Interviewer: What chemical problem does this site pose?

Designer: The target, small ribosomal subunit protein bS6 from an Anaerolineae bacterium, presents a sheet where hydrophobic side chains lie among charged ones, with aromatic residues in nearby loops. A binder has to cover the greasy surface while leaving the charges either water or a partner. Every structure and binding change discussed here is a computational prediction, not an observation.

Interviewer: The target sequence is: MRTYELLYIIRPDLDEEGMASLVARVQGTIESLGGKVDGVIQTEPWGRRRLAYPISHFEEGFYVLCHFSLEPTRLAELERALKLTDGILRYLLTRRQA

The starting minibinder, of 81 residues, is: MSAVESMLENLIEMLEEDEENPLDLFRMAFAFFKYKYAAGEFEDVDEEEVSEAFEEALEKLKSGKIKSVKSALQEVLDAVQ

Co-folded model of the target and the binder:
């Protein structure tokens, strides 16, 4: 088990229920791989932000930061699942500092 | 090695390049730094100096002087060492 941070951008054309479902789906995916979600942050400085340039024709997105732990051997599976999730425009995954 | 240097090294190690949208990915890394700074995760860090290094690398990425996010992050790392 190592600790990670995942920053991801959700497409802005989802309604409130759709966004909540997507956030829950990301958390559920981490948990299904044997991980543990320690925090999900959707408020300042995150949330709805203008993108530096359009992604898939969107000029805004919702930034979500997720703190979690997971076995390093399951990281590739998590990344594959994130790439297959249409509502996620971009993500950044990194090791949390000790 | 400082905590900001460790963050940059971890990003460089783990990040997957995005040749189509490198600017957005680099700006996500910049926002990540600002979040960690605001949360107090860096001691004795000159936020303005680090932010300036990020802005300079961003301009090089925009102009095409630097072509990859990892190379741009390495520029930031070099500037803050």
């Amino acid at each position: 088990m190592r600790t990670y941070e995942l920053l991801y951008i959700i497409r802005p054309d989802l309604d409130e229920e759709g966004m909540a479902s997507l956030v829950a789906r990301v958390q559920g995916t981490i948990e299904s791989l044997g991980g543990k979600v320690d925090g999900v942050i959707q408020t300042e400085p995150w949330g709805r932000r203008r993108l530096a340039y359009p992604i898939s024709h969107f000029e805004e997105g919702f930034y979500v930061l997720c703190h979690f732990s997971l076995e390093p051997t399951r990281l590739a599976e998590l990344e594959r699942a994130l790439k297959l999730t249409d509502g996620i425009l971009r993500y950044l995954l990194t090791r949390r500092q000790a | 090695m400082s905590a900001v240097e460790s963050m940059l090294e971890n990003l460089i190690e783990m990040l997957e390049e995005d040749e189509e949208n490198p600017l957005d990915l680099f700006r996500m890394a910049f926002a990540f730094f600002k979040y960690k700074y605001a949360a107090g995760e860096f001691e004795d860090v000159d936020e303005e100096e680090v932010s300036e290094a990020f802005e300079e690398a961003l301009e090089k990425l925009k102009s095409g002087k630097i072509k990859s996010v990892k190379s741009a992050l390495q520029e930031v790392l070099d500037a803050v060492q």

What does the binder mutation N21H do?

Designer: N21, in a loop, rests against target Y53 and R90. Histidine is expected to enhance affinity, so this variant becomes the working design. H21 hydrogen-bonds to target R90, binder D24 gains a salt bridge to that arginine, and binder L11 gains a backbone hydrogen bond to target T94. Binder E16 loses both an attractive and a repulsive charge contact. The benefit may come from this wider adjustment.

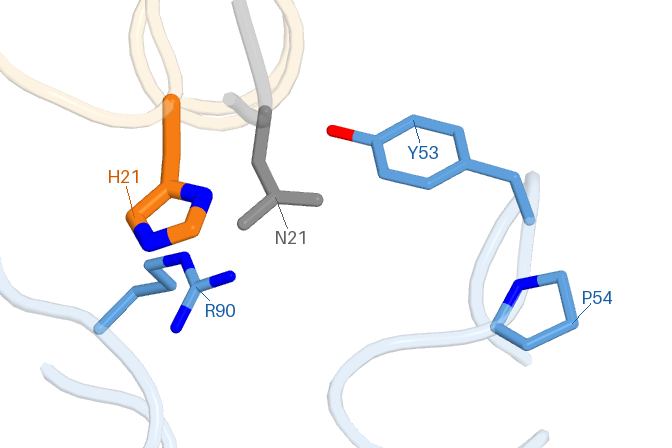
N21H with target Y53, P54 and R90, showing the old side chain in gray, the new one in orange and target residues in blue. Dashes in these pictures mark polar contacts in a single prediction; the text follows the consensus of the predictions, so the two can differ.

Interviewer: What about A3G with A29I?

Designer: A3, in helix 1, makes a backbone hydrogen bond to target Q97, and A29, in helix 2, grazes target L92. The pair gives a predicted loss. G3 keeps the bond and I29 packs against L92, but the hydrogen bonds from binder L11 and H21 disappear. Glycine may loosen the helix, or isoleucine may shift the fit.

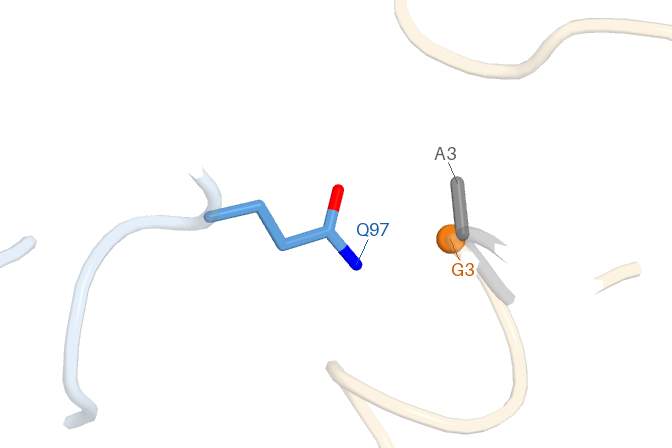
A3G with target Q97.

Interviewer: And M28V?

Designer: M28 reaches from helix 2 to target L7, I9, R90, Y91 and L92. The modelled interaction gets weaker. Valine loses L7 and Y91, probably because its short, branched side chain cannot span the patch as flexible methionine does.

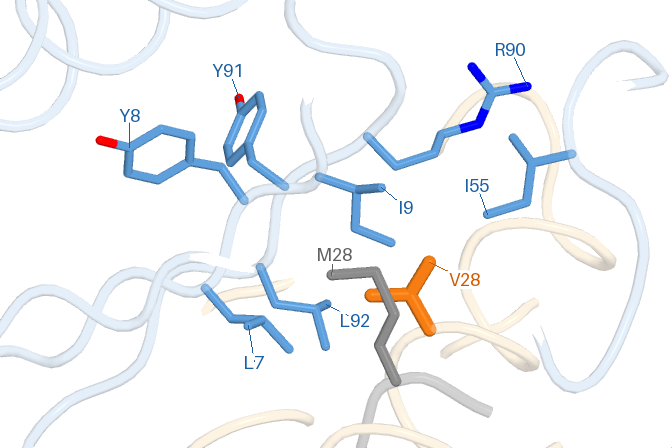
M28V with target L7, I9, R90, Y91 and L92.

Interviewer: How does S6R with L15Q fare?

Designer: S6, in helix 1, just brushes target Q97, while loop residue L15 lies against target L92. This is a predicted gain, and both mutations join the working design. R6 only skims target Q97 and A98, and Q15 skims target L92 and L93. These contacts don't explain the gain, and neither mutation can be credited alone.

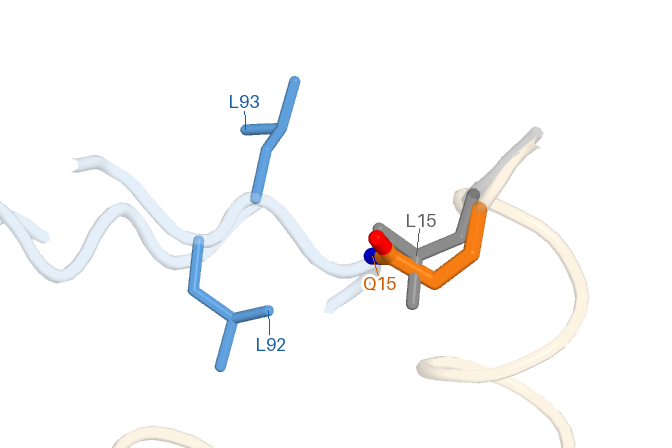
L15Q with target L92 and L93.

Interviewer: What happens with A3N?

Designer: In the working design, A3 now has no lasting contact with the target. Predicted affinity is about the same, so alanine stays. N3 makes a backbone hydrogen bond to target Q97, which seems to be worth little so near the ends of both chains.

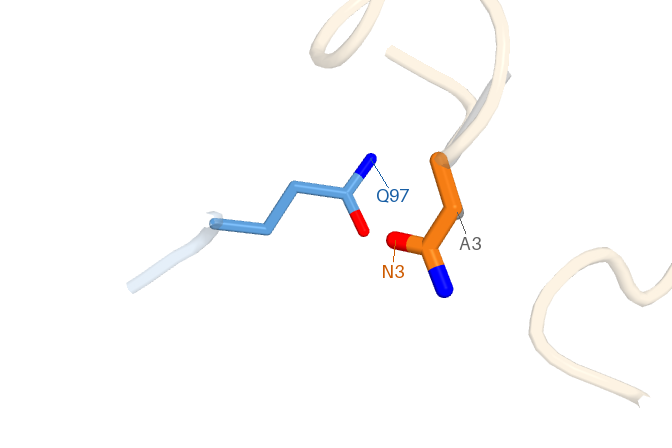
A3N with target Q97.

Interviewer: And M14F together with D24W?

Designer: M14, in helix 1, sits on target L93 and T94. D24, in helix 2, touches target I55 and forms the salt bridge with target R90. The predicted loss is large. F14 reaches further, adding target Y4, L75 and R95, while W24 lies against target Y53 and R90 without the salt bridge. Losing that charge pair is a plausible cause, though either bulky ring could contribute.

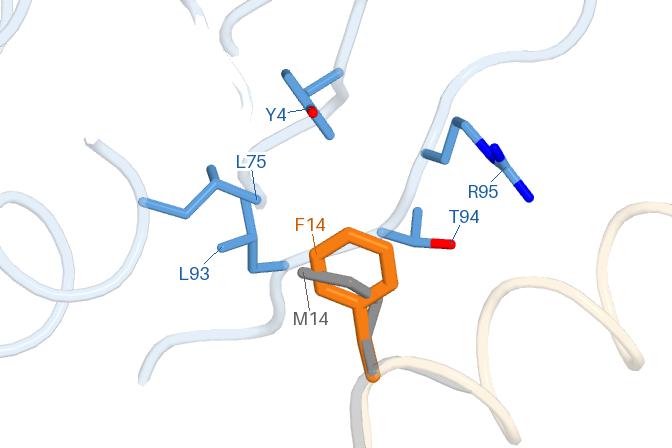
M14F with target Y4, L75, L93, T94 and R95.

Interviewer: What does F32L do?

Designer: F32, in helix 2, presses against target E5 and T94. The modelled interaction gets stronger, and leucine is carried forward. L32 contacts target L65 instead. A hydrophobic side chain has traded polar neighbours for a hydrophobic one, which is probably a better match.

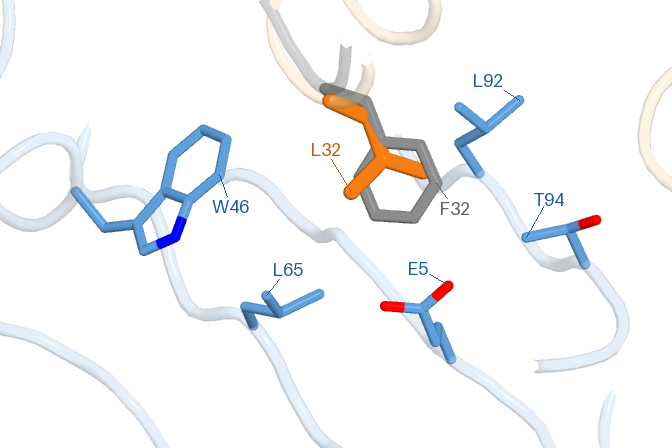
F32L with target E5, W46, L65, L92 and T94.

Interviewer: What about A3L?

Designer: A3 still has no stable partner on the target. Expected affinity is essentially unchanged, and the mutation is left out. Like asparagine, leucine makes a backbone hydrogen bond to target Q97, suggesting that the side chain has little to do here.

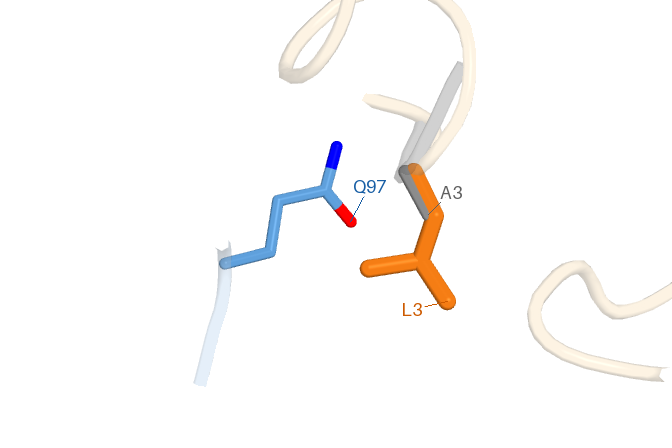
A3L with target Q97.

Interviewer: And L11N combined with H21D?

Designer: L11, in helix 1, covers target L92 and T94 and has a backbone hydrogen bond to T94. H21 leans on target R90 and hydrogen-bonds to it. The pair is expected to reduce affinity sharply. N11 keeps the T94 contacts but loses L92, while D21 forms a salt bridge with R90. Taking a leucine off the hydrophobic surface may be costly, but the two effects aren't separated.

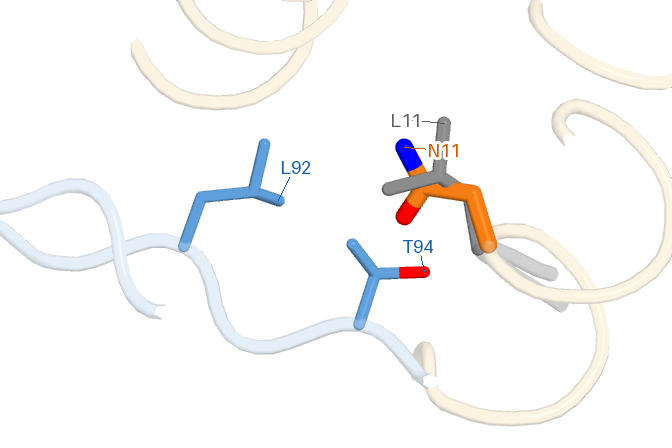
L11N with target L92 and T94.

Interviewer: How about F26L?

Designer: F26 is in helix 2 and makes no consistent target contact. The modelled interaction holds level, and phenylalanine stays. L26 doesn't engage the target either, which probably explains the indifference, although binder L23 loses contact with target Y53.

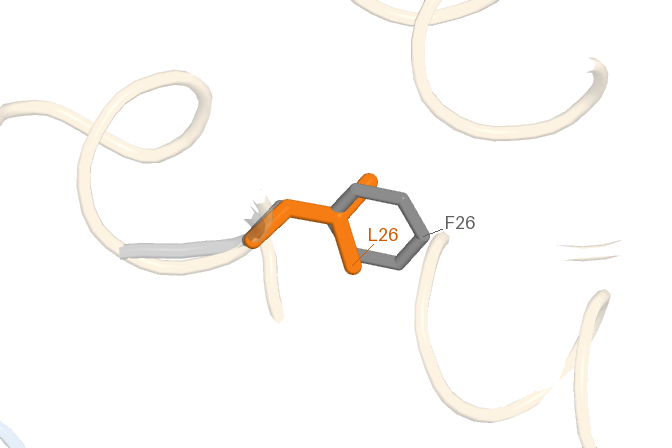
F26L, with no target residue close enough to be drawn.

Interviewer: What comes of Y35I?

Designer: Y35, in helix 2, nestles against target P45, W46 and L65. The result is a predicted loss. Isoleucine retains only W46. The broad tyrosine ring likely bridges the target's loop and sheet in a way the smaller side chain cannot.

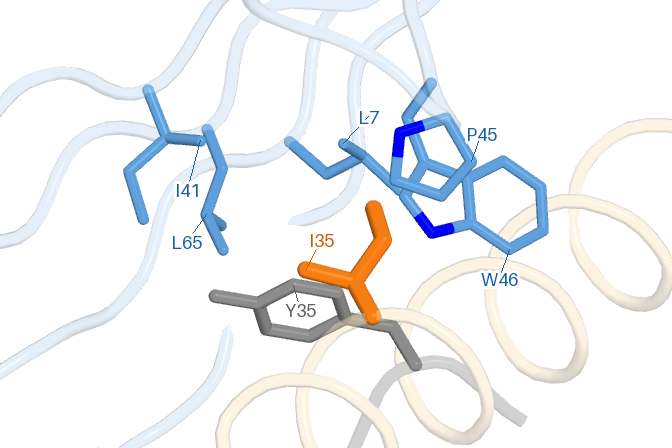
Y35I with target L7, I41, P45, W46 and L65.

Interviewer: And M14Y?

Designer: M14 currently touches target L75, L93 and T94. Predicted affinity hardly moves, so methionine remains. Tyrosine adds target Y4 and R95 but gives up L93, apparently an even trade. Since a ring is tolerated here, D24W becomes the likelier cause of the earlier paired loss, though tyrosine is an imperfect stand-in for phenylalanine.

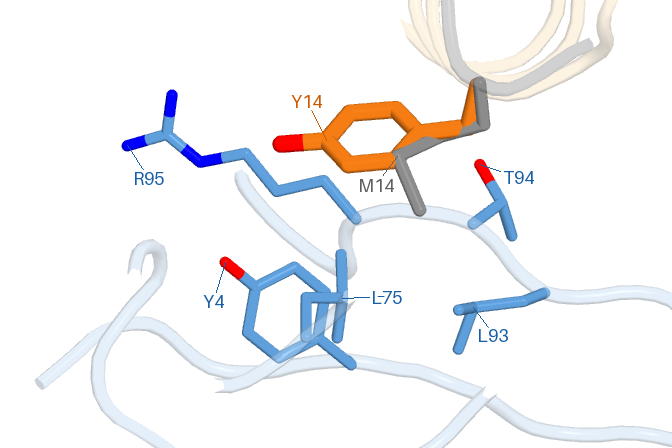
M14Y with target Y4, L75, L93, T94 and R95.

Interviewer: What if Y35I comes with E19S?

Designer: Loop residue E19 lightly touches target K83, and Y35 has its contacts with target P45, W46 and L65. The modelled interaction gets weaker. S19 has no regular partner, and I35 now lies against target L7, T43 and Y63, while binder A31 loses target W46. Isoleucine settles differently in the two variants, yet neither arrangement seems to replace the ring.

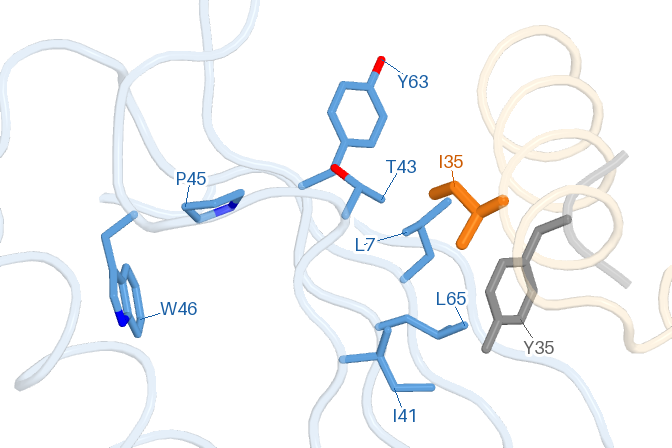
Y35I with target L7, T43, P45, W46, Y63 and L65.

Interviewer: What does L23W do?

Designer: L23, in helix 2, rests on target Y53. Tryptophan is expected to reduce affinity. W23 holds no persistent target contact, so the bulkier ring may fit poorly. The missing Y53 contact is unlikely to be the whole reason, since F26L loses it without a predicted penalty.

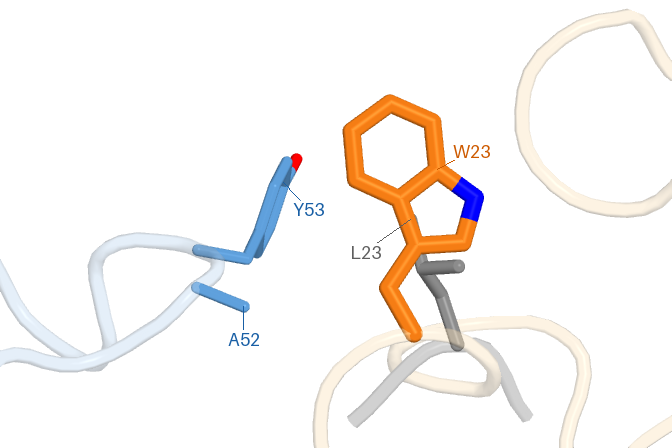
L23W with target A52 and Y53.

Interviewer: And E13D?

Designer: E13, in helix 1, forms a salt bridge with target R95. There is no appreciable predicted change, and glutamate stays. Aspartate keeps the bridge, so the shorter acid apparently reaches well enough.

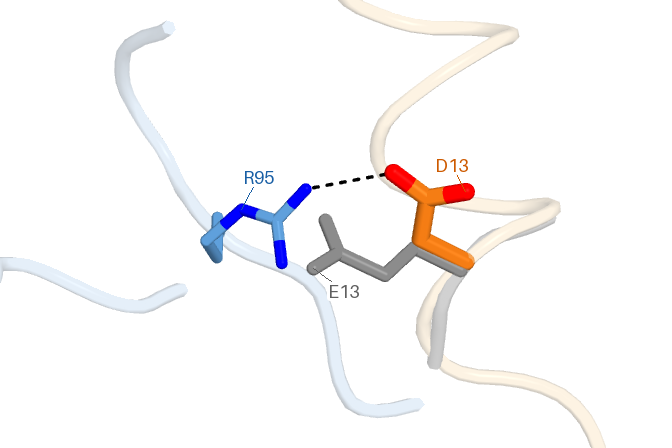
E13D with target R95.

Interviewer: What about E13S?

Designer: The starting point is the same bridge from E13 to target R95. Expected affinity is again about level, and the mutation isn't kept. Serine loses the bridge, while binder N10 gains a hydrogen bond to the R95 backbone. Either that compensates, or the bridge contributes little, as is common for charge pairs exposed to water.

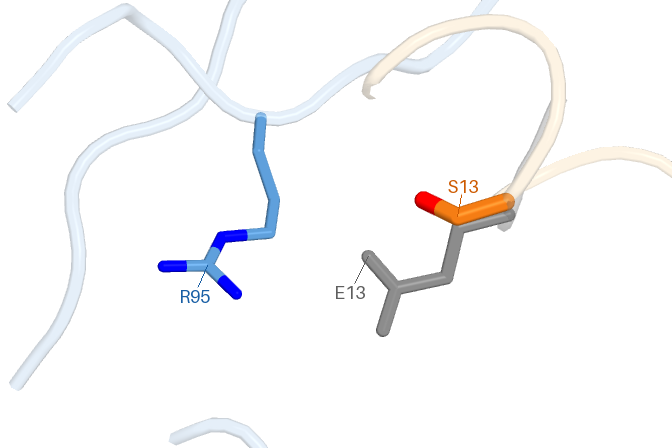
E13S with target R95.

Interviewer: How does E19N fare?

Designer: E19 has only its glancing contact with target K83. The modelled interaction is much the same, leaving the working design as it is. N19 has no steady partner, so that contact looks dispensable. This also points toward Y35I as the trouble in its pairing with E19S.

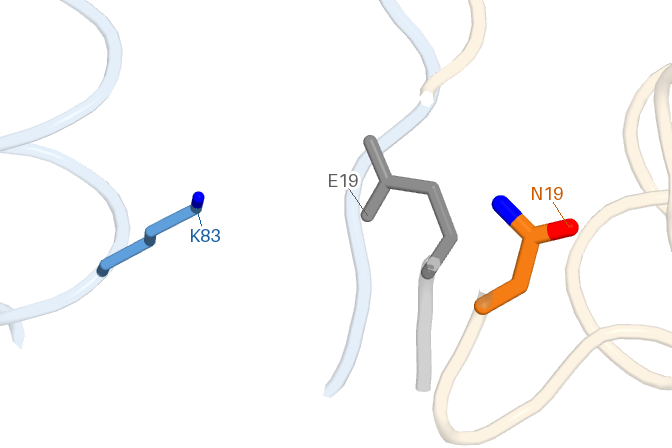
E19N with target K83.

Interviewer: And H21N?

Designer: H21 packs against target R90 and hydrogen-bonds to it. Restoring asparagine gives a predicted loss, in agreement with the earlier N21H result. Yet N21 makes both kinds of contact here too, so the contacts alone don't explain the preference. The histidine ring may simply fit better against the flat end of the arginine.

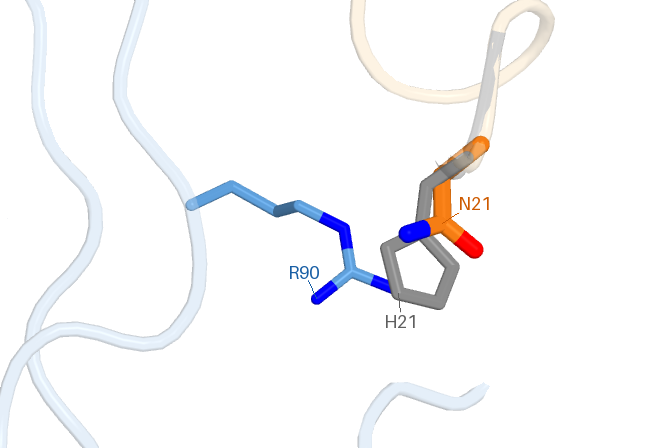
H21N with target R90.

Interviewer: What happens with M7D?

Designer: M7, in helix 1, makes marginal contact with target T94 and Q97. Predicted affinity stays roughly where it is, and methionine is retained. D7 sits near the like charge of target E5, while binder K36 gains packing against E5 and binder N10 bonds to the backbone of target R95. The repulsion may be weak or offset by those contacts.

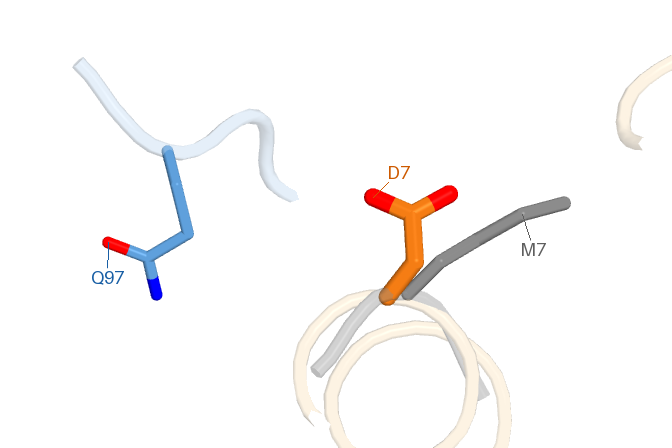
M7D with target Q97.

Interviewer: Which design is best overall?

Designer: The one carrying S6R, L15Q, N21H and F32L, with a large predicted gain over the start and a confidently modelled interface. Its sequence is: MSAVERMLENLIEMQEEDEEHPLDLFRMAFALFKYKYAAGEFEDVDEEEVSEAFEEALEKLKSGKIKSVKSALQEVLDAVQ

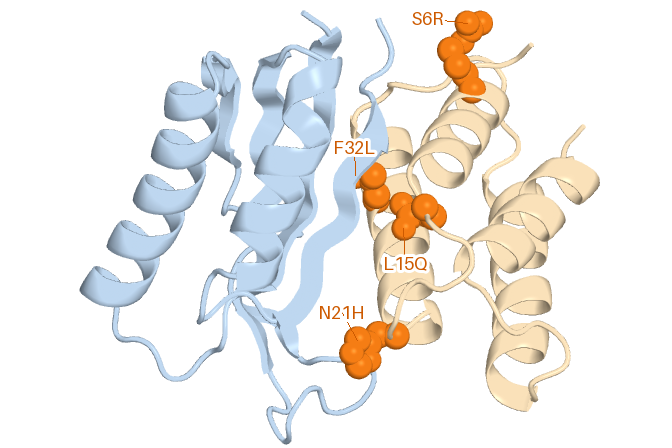
The whole final complex, with the target in pale blue, the binder in pale orange and the side chains that differ from the start as orange spheres.

Interviewer: So what does this target want from a binder?

Designer: The predictions favor a hydrophobic face on helix 2 with carefully matched shapes. That means a long, flexible methionine at 28 for the patch around target L7, I9 and L92, leucine rather than phenylalanine at 32 beside target L65, and a tyrosine ring at 35 against target P45 and W46. Around target R90, they favor histidine at 21 and probably an acid at 24. On helix 1, leucine at 11 appears useful for covering target L92, and position 14 accepts methionine or tyrosine. The evidence for positions 11 and 24 comes from paired mutations, as does the support for binder R6 and Q15.

Binder positions 3, 7, 13, 19 and 26 tolerate the single mutations tried, with no predicted gain. The predictions argue against short, branched side chains at 28 and 35, against tryptophan at 23 and, less certainly, against tryptophan at 24 or a polar residue at 11.